Varying an antibody against a bacterial MSMEG_0570 family protein

The starting design is an antibody Fv that sits across a helical face and an adjoining loop of a bacterial MSMEG_0570 family protein. All structures and binding outcomes here are predicted, not measured.

Target: MPEVDFRIRWPDGSEETCYSPSTAIRTYLSAGTSYPLRDFMDRSLAGLDLAAQRVEAKYGFRCTSADAQAARLTARAAEFSPEETIKCLSMT

Starting design: VH: QVQLVQSGAEVKKPGASVKVSCKAFGYTFTTYAIHWVRQAPGQGLEWVGWIYNKFGVTRYAQKFQGRVTMTRDTSISTAYMELSRLRSDDTAVYYCARKDLFGTGEGVSWGQGTMVTVSS VL: DIQMTQSPSSVSASVGDRVTIACQASQYISKYLNWYQQRPGKAPQLLIYKASSLKSGVPSRFSGSGSGTDFTLTINSLQPEDFATYYCQQDYRLPYTFGGGTKLEIK

Backbone model:
Amino acid sequence: MPEVDFRIRWPDGSEETCYSPSTAIRTYLSAGTSYPLRDFMDRSLAGLDLAAQRVEAKYGFRCTSADAQAARLTARAAEFSPEETIKCLSMT
Amino acid sequence: QVQLVQSGAEVKKPGASVKVSCKAFGYTFTTYAIHWVRQAPGQGLEWVGWIYNKFGVTRYAQKFQGRVTMTRDTSISTAYMELSRLRSDDTAVYYCARKDLFGTGEGVSWGQGTMVTVSS
Amino acid sequence: DIQMTQSPSSVSASVGDRVTIACQASQYISKYLNWYQQRPGKAPQLLIYKASSLKSGVPSRFSGSGSGTDFTLTINSLQPEDFATYYCQQDYRLPYTFGGGTKLEIK
């Protein structure tokens, strides 16, 4: 169950490290890539939902950490407009 | 067809609380936000706050911080707004409106409004 | 908070007239400005979103323009059903504030 941390830079220049419980997020986001915020949210929420589904399929319970990460991204994204730029800095 | 149906009119005394409901029909409730907007008699529109239904994430206008709570029950596609410590200047029609996460498209739908009257 | 200043607060006009309503934001909001129409006793209805995009089903006599901080709603060839109050709203940054409204009276 390889977890992924991905670091992002918000439109105001602030950075944070985000968590995915599986590698599913790599299908949706690329390190070093900038996205319009709406596109980033579509991609990241889909990737986190798929990661939660994979954990559930493998272990029989849904990963609440993926949902918690999605909620935090949603709350933070509401502070910006959809055309502003967010960057995926790295994935490890 | 998208429809938002709100709970009926309420009459409250100062210091009480009111909880207004907004039941959604005709769309996937969890992929949208519900915004709450009020209008005092003869006055303009005032944004109260919103809730993103999937995660229950909320944001409130500063004026209402500490007095308003927005919740939802996704099993019955219903959003709620509770306003506490009511005072006479809270008398207004309270509307719910569906909008996408960022609220920037044409897909907005309004409830019929709920009159809340606060009087001695 | 971004304050929205709307002018005039009221206007009286005749059927067939052209009416222009202004909305000014206290800060840059790009094109994230909506226009609503509200008839007495009714919920608001969206006319224009993203400053200039006409909602489906809205008559073409309505148009919007502007970007940045200064925005305009124009009603060409005013009709009796256009009697209503008009509000602008920014949806660029929370809280999504409204202008004070413009009451249009048909005479």
């Amino acid at each position: 169950m390889p977890e992924v941390d991905f670091r992002i830079r918000w439109p105001d220049g602030s950075e944070e490290t985000c968590y995915s419980p599986s590698t599913a997020i790599r299908t949706y986001l690329s390190a070093g890539t900038s996205y319009p915020l709406r596109d980033f949210m579509d991609r990241s929420l889909a990737g986190l939902d798929l990661a939660a589904q994979r954990v559930e399929a493998k272990y029989g319970f849904r990963c609440t950490s993926a949902d918690a990460q999605a909620a935090r991204l949603t709350a933070r994204a509401a502070e910006f407009s959809p055309e502003e730029t967010i960057k995926c800095l790295s994935m490890t | 067809q998208v429809q938002l149906v709100q709970s009926g009119a309420e009459v409250k005394k100062p210091g009480a609380s009111v909880k207004v409901s907004c039941k959604a029909f005709g769309y996937t409730f969890t992929t949208y936000a519900i915004h709450w907007v009020r209008q005092a008699p003869g006055q303009g529109l005032e944004w109260v706050g919103w809730i993103y239904n999937k995660f229950g994430v909320t944001r409130y206008a500063q004026k209402f911080q500490g007095r308003v709570t927005m919740t939802r029950d996704t099993s019955i596609s219903t959003a709620y707004m509770e306003l506490s410590r009511l005072r006479s200047d809270d008398t207004a029609v309270y509307y719910c409106a569906r909008k996408d996460l960022f609220g920037t498209g044409e897909g907005v739908s309004w409830g019929q409004g709920t009159m809340v009257t606060v009087s001695s | 908070d971004i304050q929205m200043t709307q002018s005039p607060s009221s206007v009286s006009a005749s059927v067939g007239d052209r009416v222009t309503i202004a909305c000014q934001a206290s800060q840059y909001i790009s094109k994230y400005l909506n226009w609503y129409q509200q008839r007495p006793g009714k919920a608001p209805q969206l006319l224009i979103y993203k400053a200039s995009s006409l909602k489906s089903g809205v008559p073409s006599r309505f148009s919007g323009s502007g970007s940045g901080t200064d925005f305009t709603l124009t009603i060409n060839s005013l009709q009796p059903e256009d009697f209503a109050t008009y509000y602008c709203q920014q949806d660029y940054r929370l809280p999504y504030t409204f202008g004070g409204g413009t009451k249009l009276e048909i005479k």

Numbering runs sequentially along each chain. Heavy-chain W50, Y52, F55 and V57 cover an alanine-rich target helix from A70 to A78, while heavy-chain F102 lies among target L37, R38, A77 and P82. The light chain meets the target loop carrying acidic E83 and E84. Each design is built on and compared with the best so far, called the reference.

The first design, heavy-chain F55D + L101Q, is predicted to hurt binding badly and has no reliable pose. In the reference, F55 rests against target A70 and A71, and L101 grazes target T74. Polar replacements probably suit these methyl groups poorly, though either substitution could be responsible.

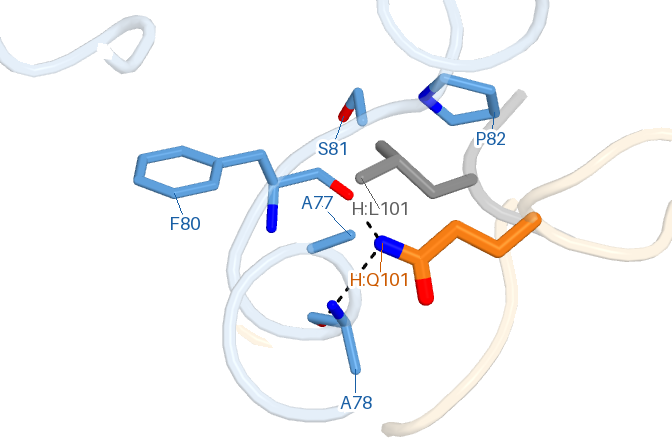
Heavy-chain L101Q overlaid in the new pose near target A77, A78 and P82, with the old side chain gray, the new one orange and target residues blue. These views use one predicted model apiece and draw its polar contacts as dashes; the text counts only contacts that most of the models share.

With heavy-chain Y52H + V57G in place, the antibody is expected to bind far worse. Y52 normally leans on target T74, and V57 on target A71 and A75, but the variant cannot be placed with confidence. A smaller, more polar ring and a missing side chain plausibly leave the helix poorly covered.

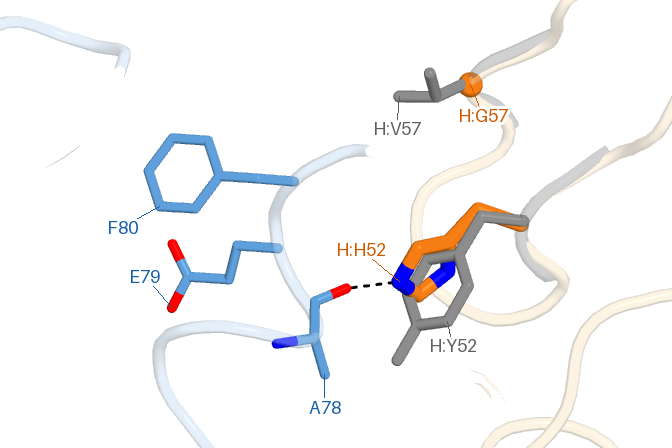
Heavy-chain Y52H + V57G overlaid in the new pose near target A78, E79 and F80.

Should heavy-chain Y52F + F102R be made, predicted recognition deteriorates sharply, and no convincing pose emerges. The pair removes a hydroxyl from the ring beside target T74 and puts a positive charge where F102 meets target L37, R38, A77 and P82. Burying that charge could be costly, but the two effects are not separated.

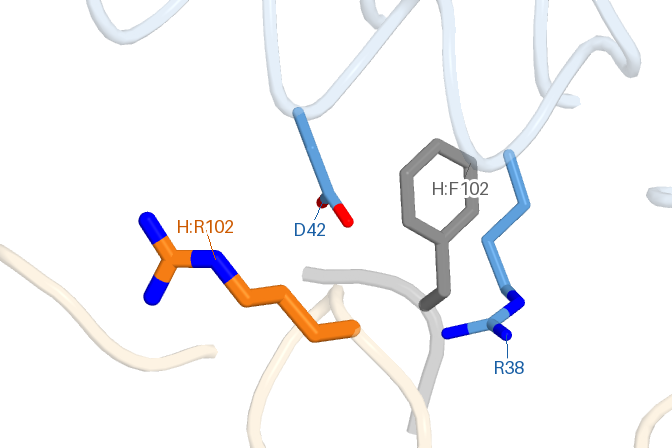
Heavy-chain F102R overlaid in the new pose near target R38 and D42.

In the heavy-chain F55I + light-chain S30Q design, the modelled interaction is greatly weakened and its geometry uncertain. Branched isoleucine may not reproduce the flat ring's fit over target A70 and A71, and glutamine may be too long to keep serine's hydrogen bond to target E83.

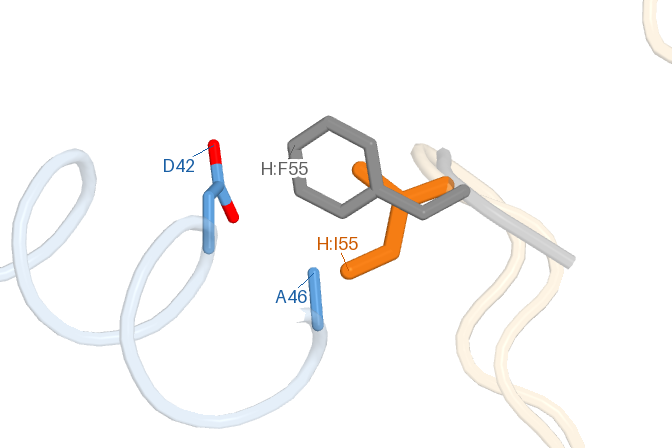
Heavy-chain F55I overlaid in the new pose near target D42 and A46.

Set light-chain L94V against the reference, and the two are predicted to bind about equally. Leucine sits against target A78, whereas the shorter valine only brushes it, so a snug contact here seems dispensable. The starting design remains the reference.

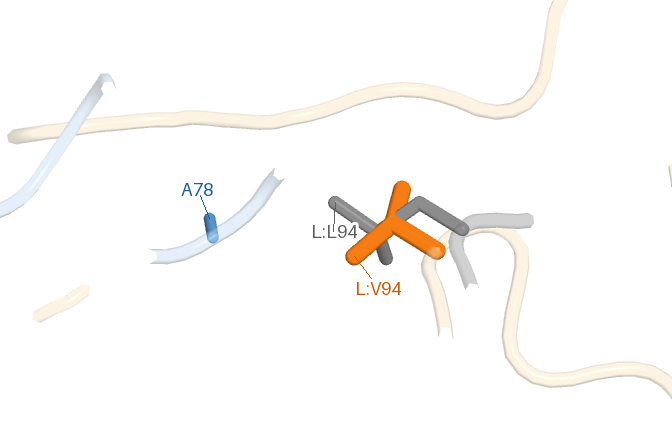
Light-chain L94V beside target A78.

The heavy-chain F55Y + R59K change helps predicted binding and becomes the reference. Tyrosine keeps a ring over target A70 and A71. Lysine preserves arginine's hydrogen bond to the target A75 backbone and its salt bridge with target E79, and also reaches target A78. Both substitutions conserve the local chemistry and may refine the fit, but neither can take the credit alone.

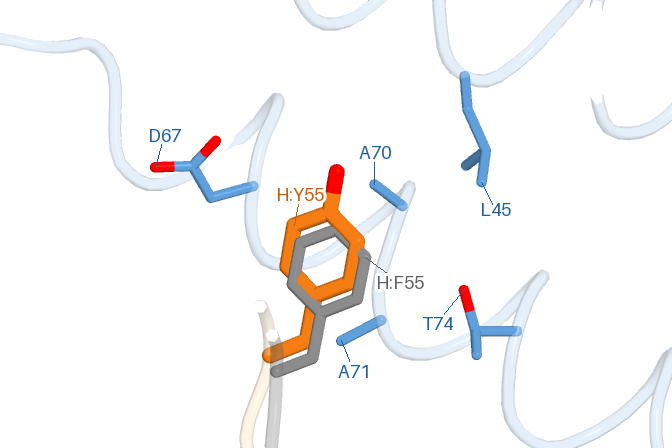
Heavy-chain F55Y among target L45, D67, A70, A71 and T74.

With light-chain Y32L in place, the antibody is expected to bind better, and the substitution is carried forward. Leucine touches target P82 and E83 just as tyrosine does. A ring appears unnecessary here, although the contacts do not explain the gain.

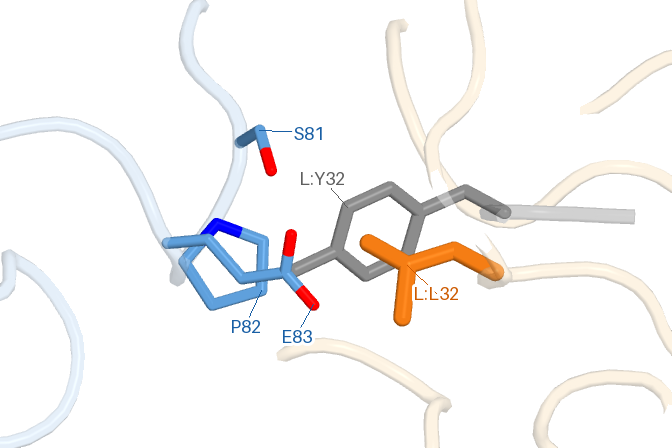
Light-chain Y32L beside target S81, P82 and E83.

If heavy-chain K59R + F102W is introduced, computed recognition declines. Arginine gives up the contact with target A78. Tryptophan keeps phenylalanine's neighbors and adds hydrogen bonds to the target backbone at A77 and F80, but heavy-chain L101 loses touch with target M41. Extra hydrogen bonds do not guarantee a better design, and either the bulkier ring or the return to arginine could carry the cost.

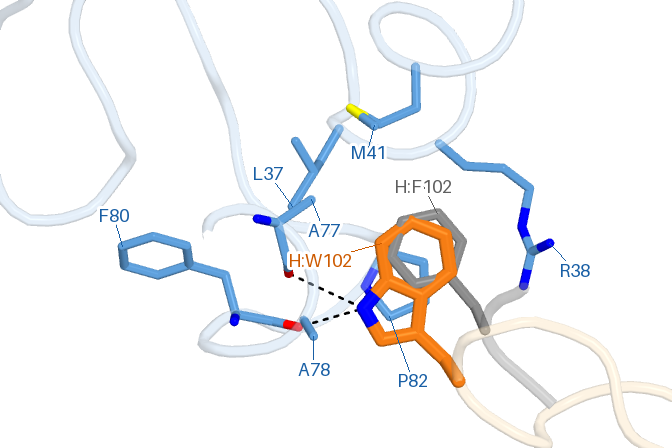
Heavy-chain F102W among target L37, R38, M41, A77, F80 and P82.

In the heavy-chain Y52L + light-chain R93S design, the predicted interaction is much weaker, with no dependable pose. The ring against target T74 is gone. So is an arginine that hydrogen bonds to the target E79 backbone, lies along target F80 and pairs with target E84. Serine is probably too short to stand in, though either loss may matter.

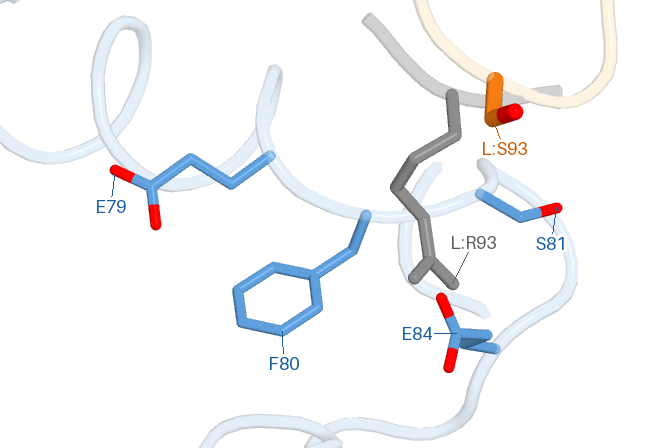
Light-chain R93S with target E79, F80, S81 and E84.

Compared with the reference, light-chain R93K is predicted to bind about the same, and it is not adopted. Lysine holds none of arginine's contacts with target E79, F80 and E84 steadily. Perhaps a positive charge near this acidic stretch matters more than any particular bond.

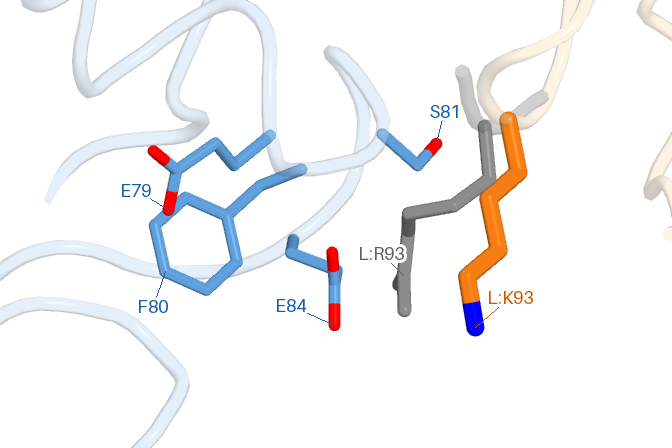
Light-chain R93K with target E79, F80, S81 and E84.

The light-chain R93I change hurts modelled binding. Isoleucine still touches target E79 and F80, but forms neither the hydrogen bond nor the salt bridge. Since lysine is tolerated without those bonds, the missing charge is the likelier explanation.

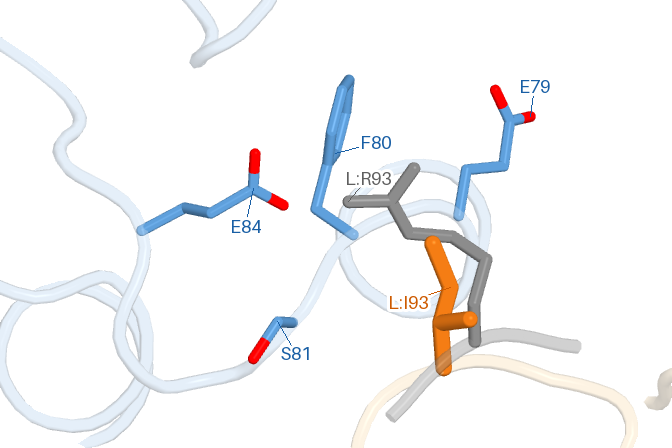
Light-chain R93I with target E79, F80, S81 and E84.

With heavy-chain D100K + light-chain L32R in place, the antibody is expected to bind better, making this the new reference. Light-chain R32 stays against target P82 and E83 and adds a salt bridge to E83, despite lying near positively charged target R38. Heavy-chain D100 pairs with target R38 in the starting design, but by now neither it nor the replacing lysine has a stable contact.

Elsewhere, heavy-chain L101 settles against target T74 and light-chain Y92 gains a backbone hydrogen bond to target S81, while heavy-chain K59 lets go of target A75 and E79. The new salt bridge is a plausible source of the gain, though the substitutions are only tested together.

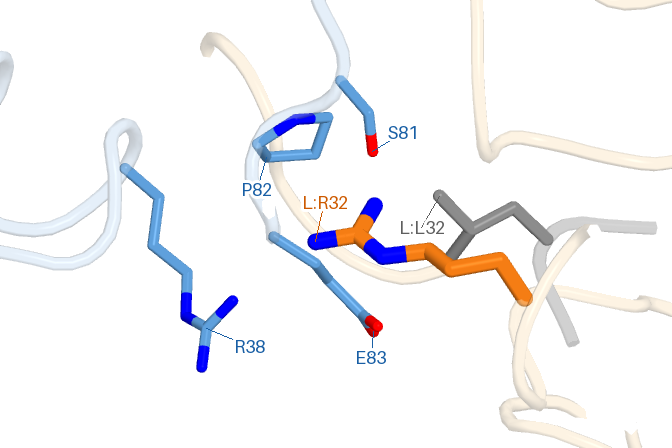
Light-chain L32R among target R38, S81, P82 and E83.

Should heavy-chain V57F be made, predicted recognition falls steeply. Valine fits against target A71, T74 and A75, while phenylalanine keeps only the alanines. Some contacts form elsewhere, but heavy-chain K54 loses a salt bridge with target D49, and heavy-chain Y55 parts from target D67. The large ring seems to shift the antibody on the helix.

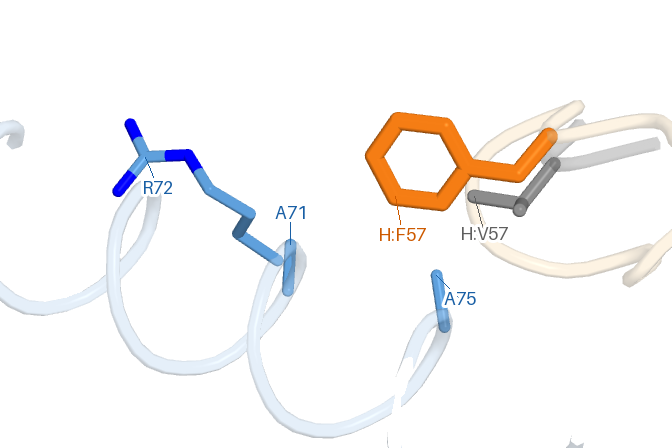
Heavy-chain V57F overlaid in the new pose near target A71, R72 and A75.

In the heavy-chain F102M + light-chain Y92R design, the computed interaction is weakened. Methionine retains target M41, A77 and P82 and also reaches target L37 and R38. Arginine keeps the backbone bond to target S81, trading tyrosine's close fit there for a salt bridge with target E84. These gains may be outweighed elsewhere: heavy-chain Y55 and V57 lose target D67 and T74 respectively, and light-chain S30 loses its bond to target E83.

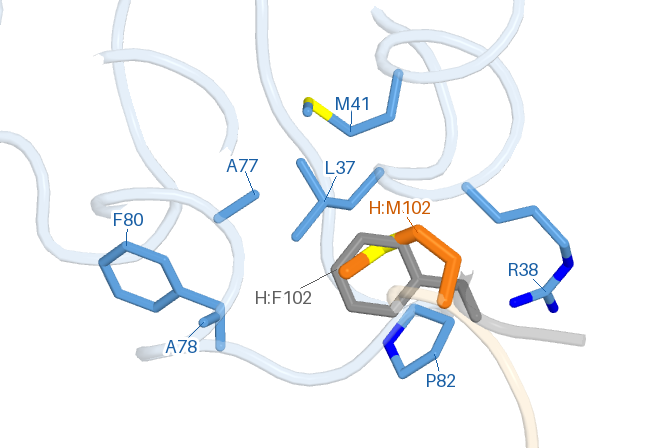
Heavy-chain F102M among target L37, R38, M41, A77 and P82.

Next to the reference, light-chain Y92K + R93K is predicted to bind far more weakly. The lysines merely skim target E79, F80 and S81, without the earlier hydrogen bonds or the salt bridge to target E84, and light-chain S30 releases target E83. R93K alone is tolerated in an earlier reference, which casts suspicion on losing Y92 or on the combination.

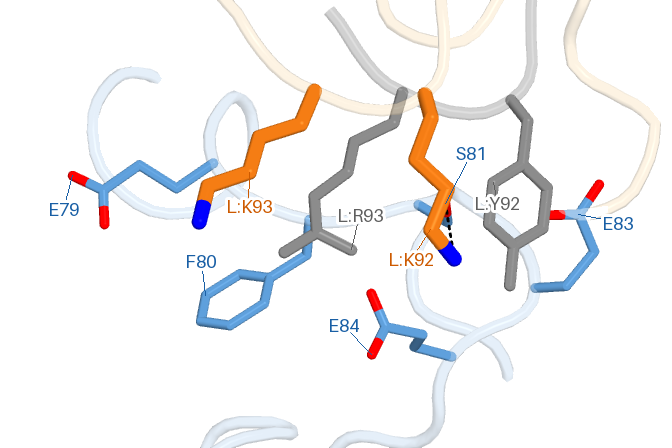
Light-chain Y92K + R93K with target E79, F80, S81, E83 and E84.

The heavy-chain Y55D + light-chain R32K change severely hurts predicted binding and leaves no trustworthy pose. Lysine keeps the charge that pairs with target E83. Aspartate, however, replaces a ring spanning target L45, D67, A70 and A71, and could repel D67. That makes it the likelier cause, though it is never tested alone.

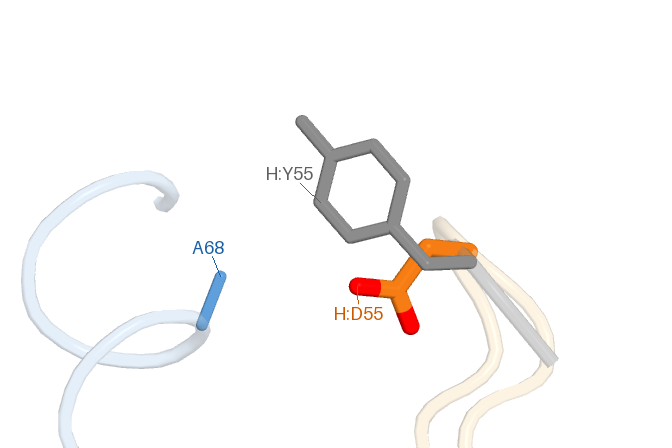
Heavy-chain Y55D overlaid in the new pose near target A68.

The best design overall carries heavy-chain F55Y + R59K + D100K and light-chain Y32R, and it is predicted to bind far better than the start, with a confidently modelled interface.

Final design: VH: QVQLVQSGAEVKKPGASVKVSCKAFGYTFTTYAIHWVRQAPGQGLEWVGWIYNKYGVTKYAQKFQGRVTMTRDTSISTAYMELSRLRSDDTAVYYCARKKLFGTGEGVSWGQGTMVTVSS VL: DIQMTQSPSSVSASVGDRVTIACQASQYISKRLNWYQQRPGKAPQLLIYKASSLKSGVPSRFSGSGSGTDFTLTINSLQPEDFATYYCQQDYRLPYTFGGGTKLEIK

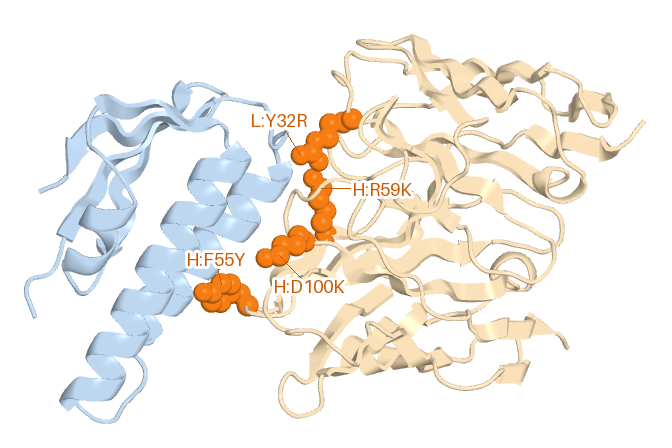
The final complex, with the target pale blue, the antibody pale orange and side chains that differ from the start as orange spheres.

Along the target's helices, the predictions favor a closely fitted, largely nonpolar surface: aromatic rings at heavy-chain 50, 52 and 55, compact valine at 57 and phenylalanine at 102. Of these, only position 57 is varied alone, and W50 is never varied. At the acidic target loop, they favor arginine at light-chain 32 and a positive side chain at 93, with light-chain S30 and Y92 supplying hydrogen bonds. They argue against bulk at heavy-chain 57, charge at heavy-chain 55 or 102, and an uncharged residue at light-chain 93. Positive charge appears useful only where it fits, since designs that put it in place of light-chain Y92 fare worse.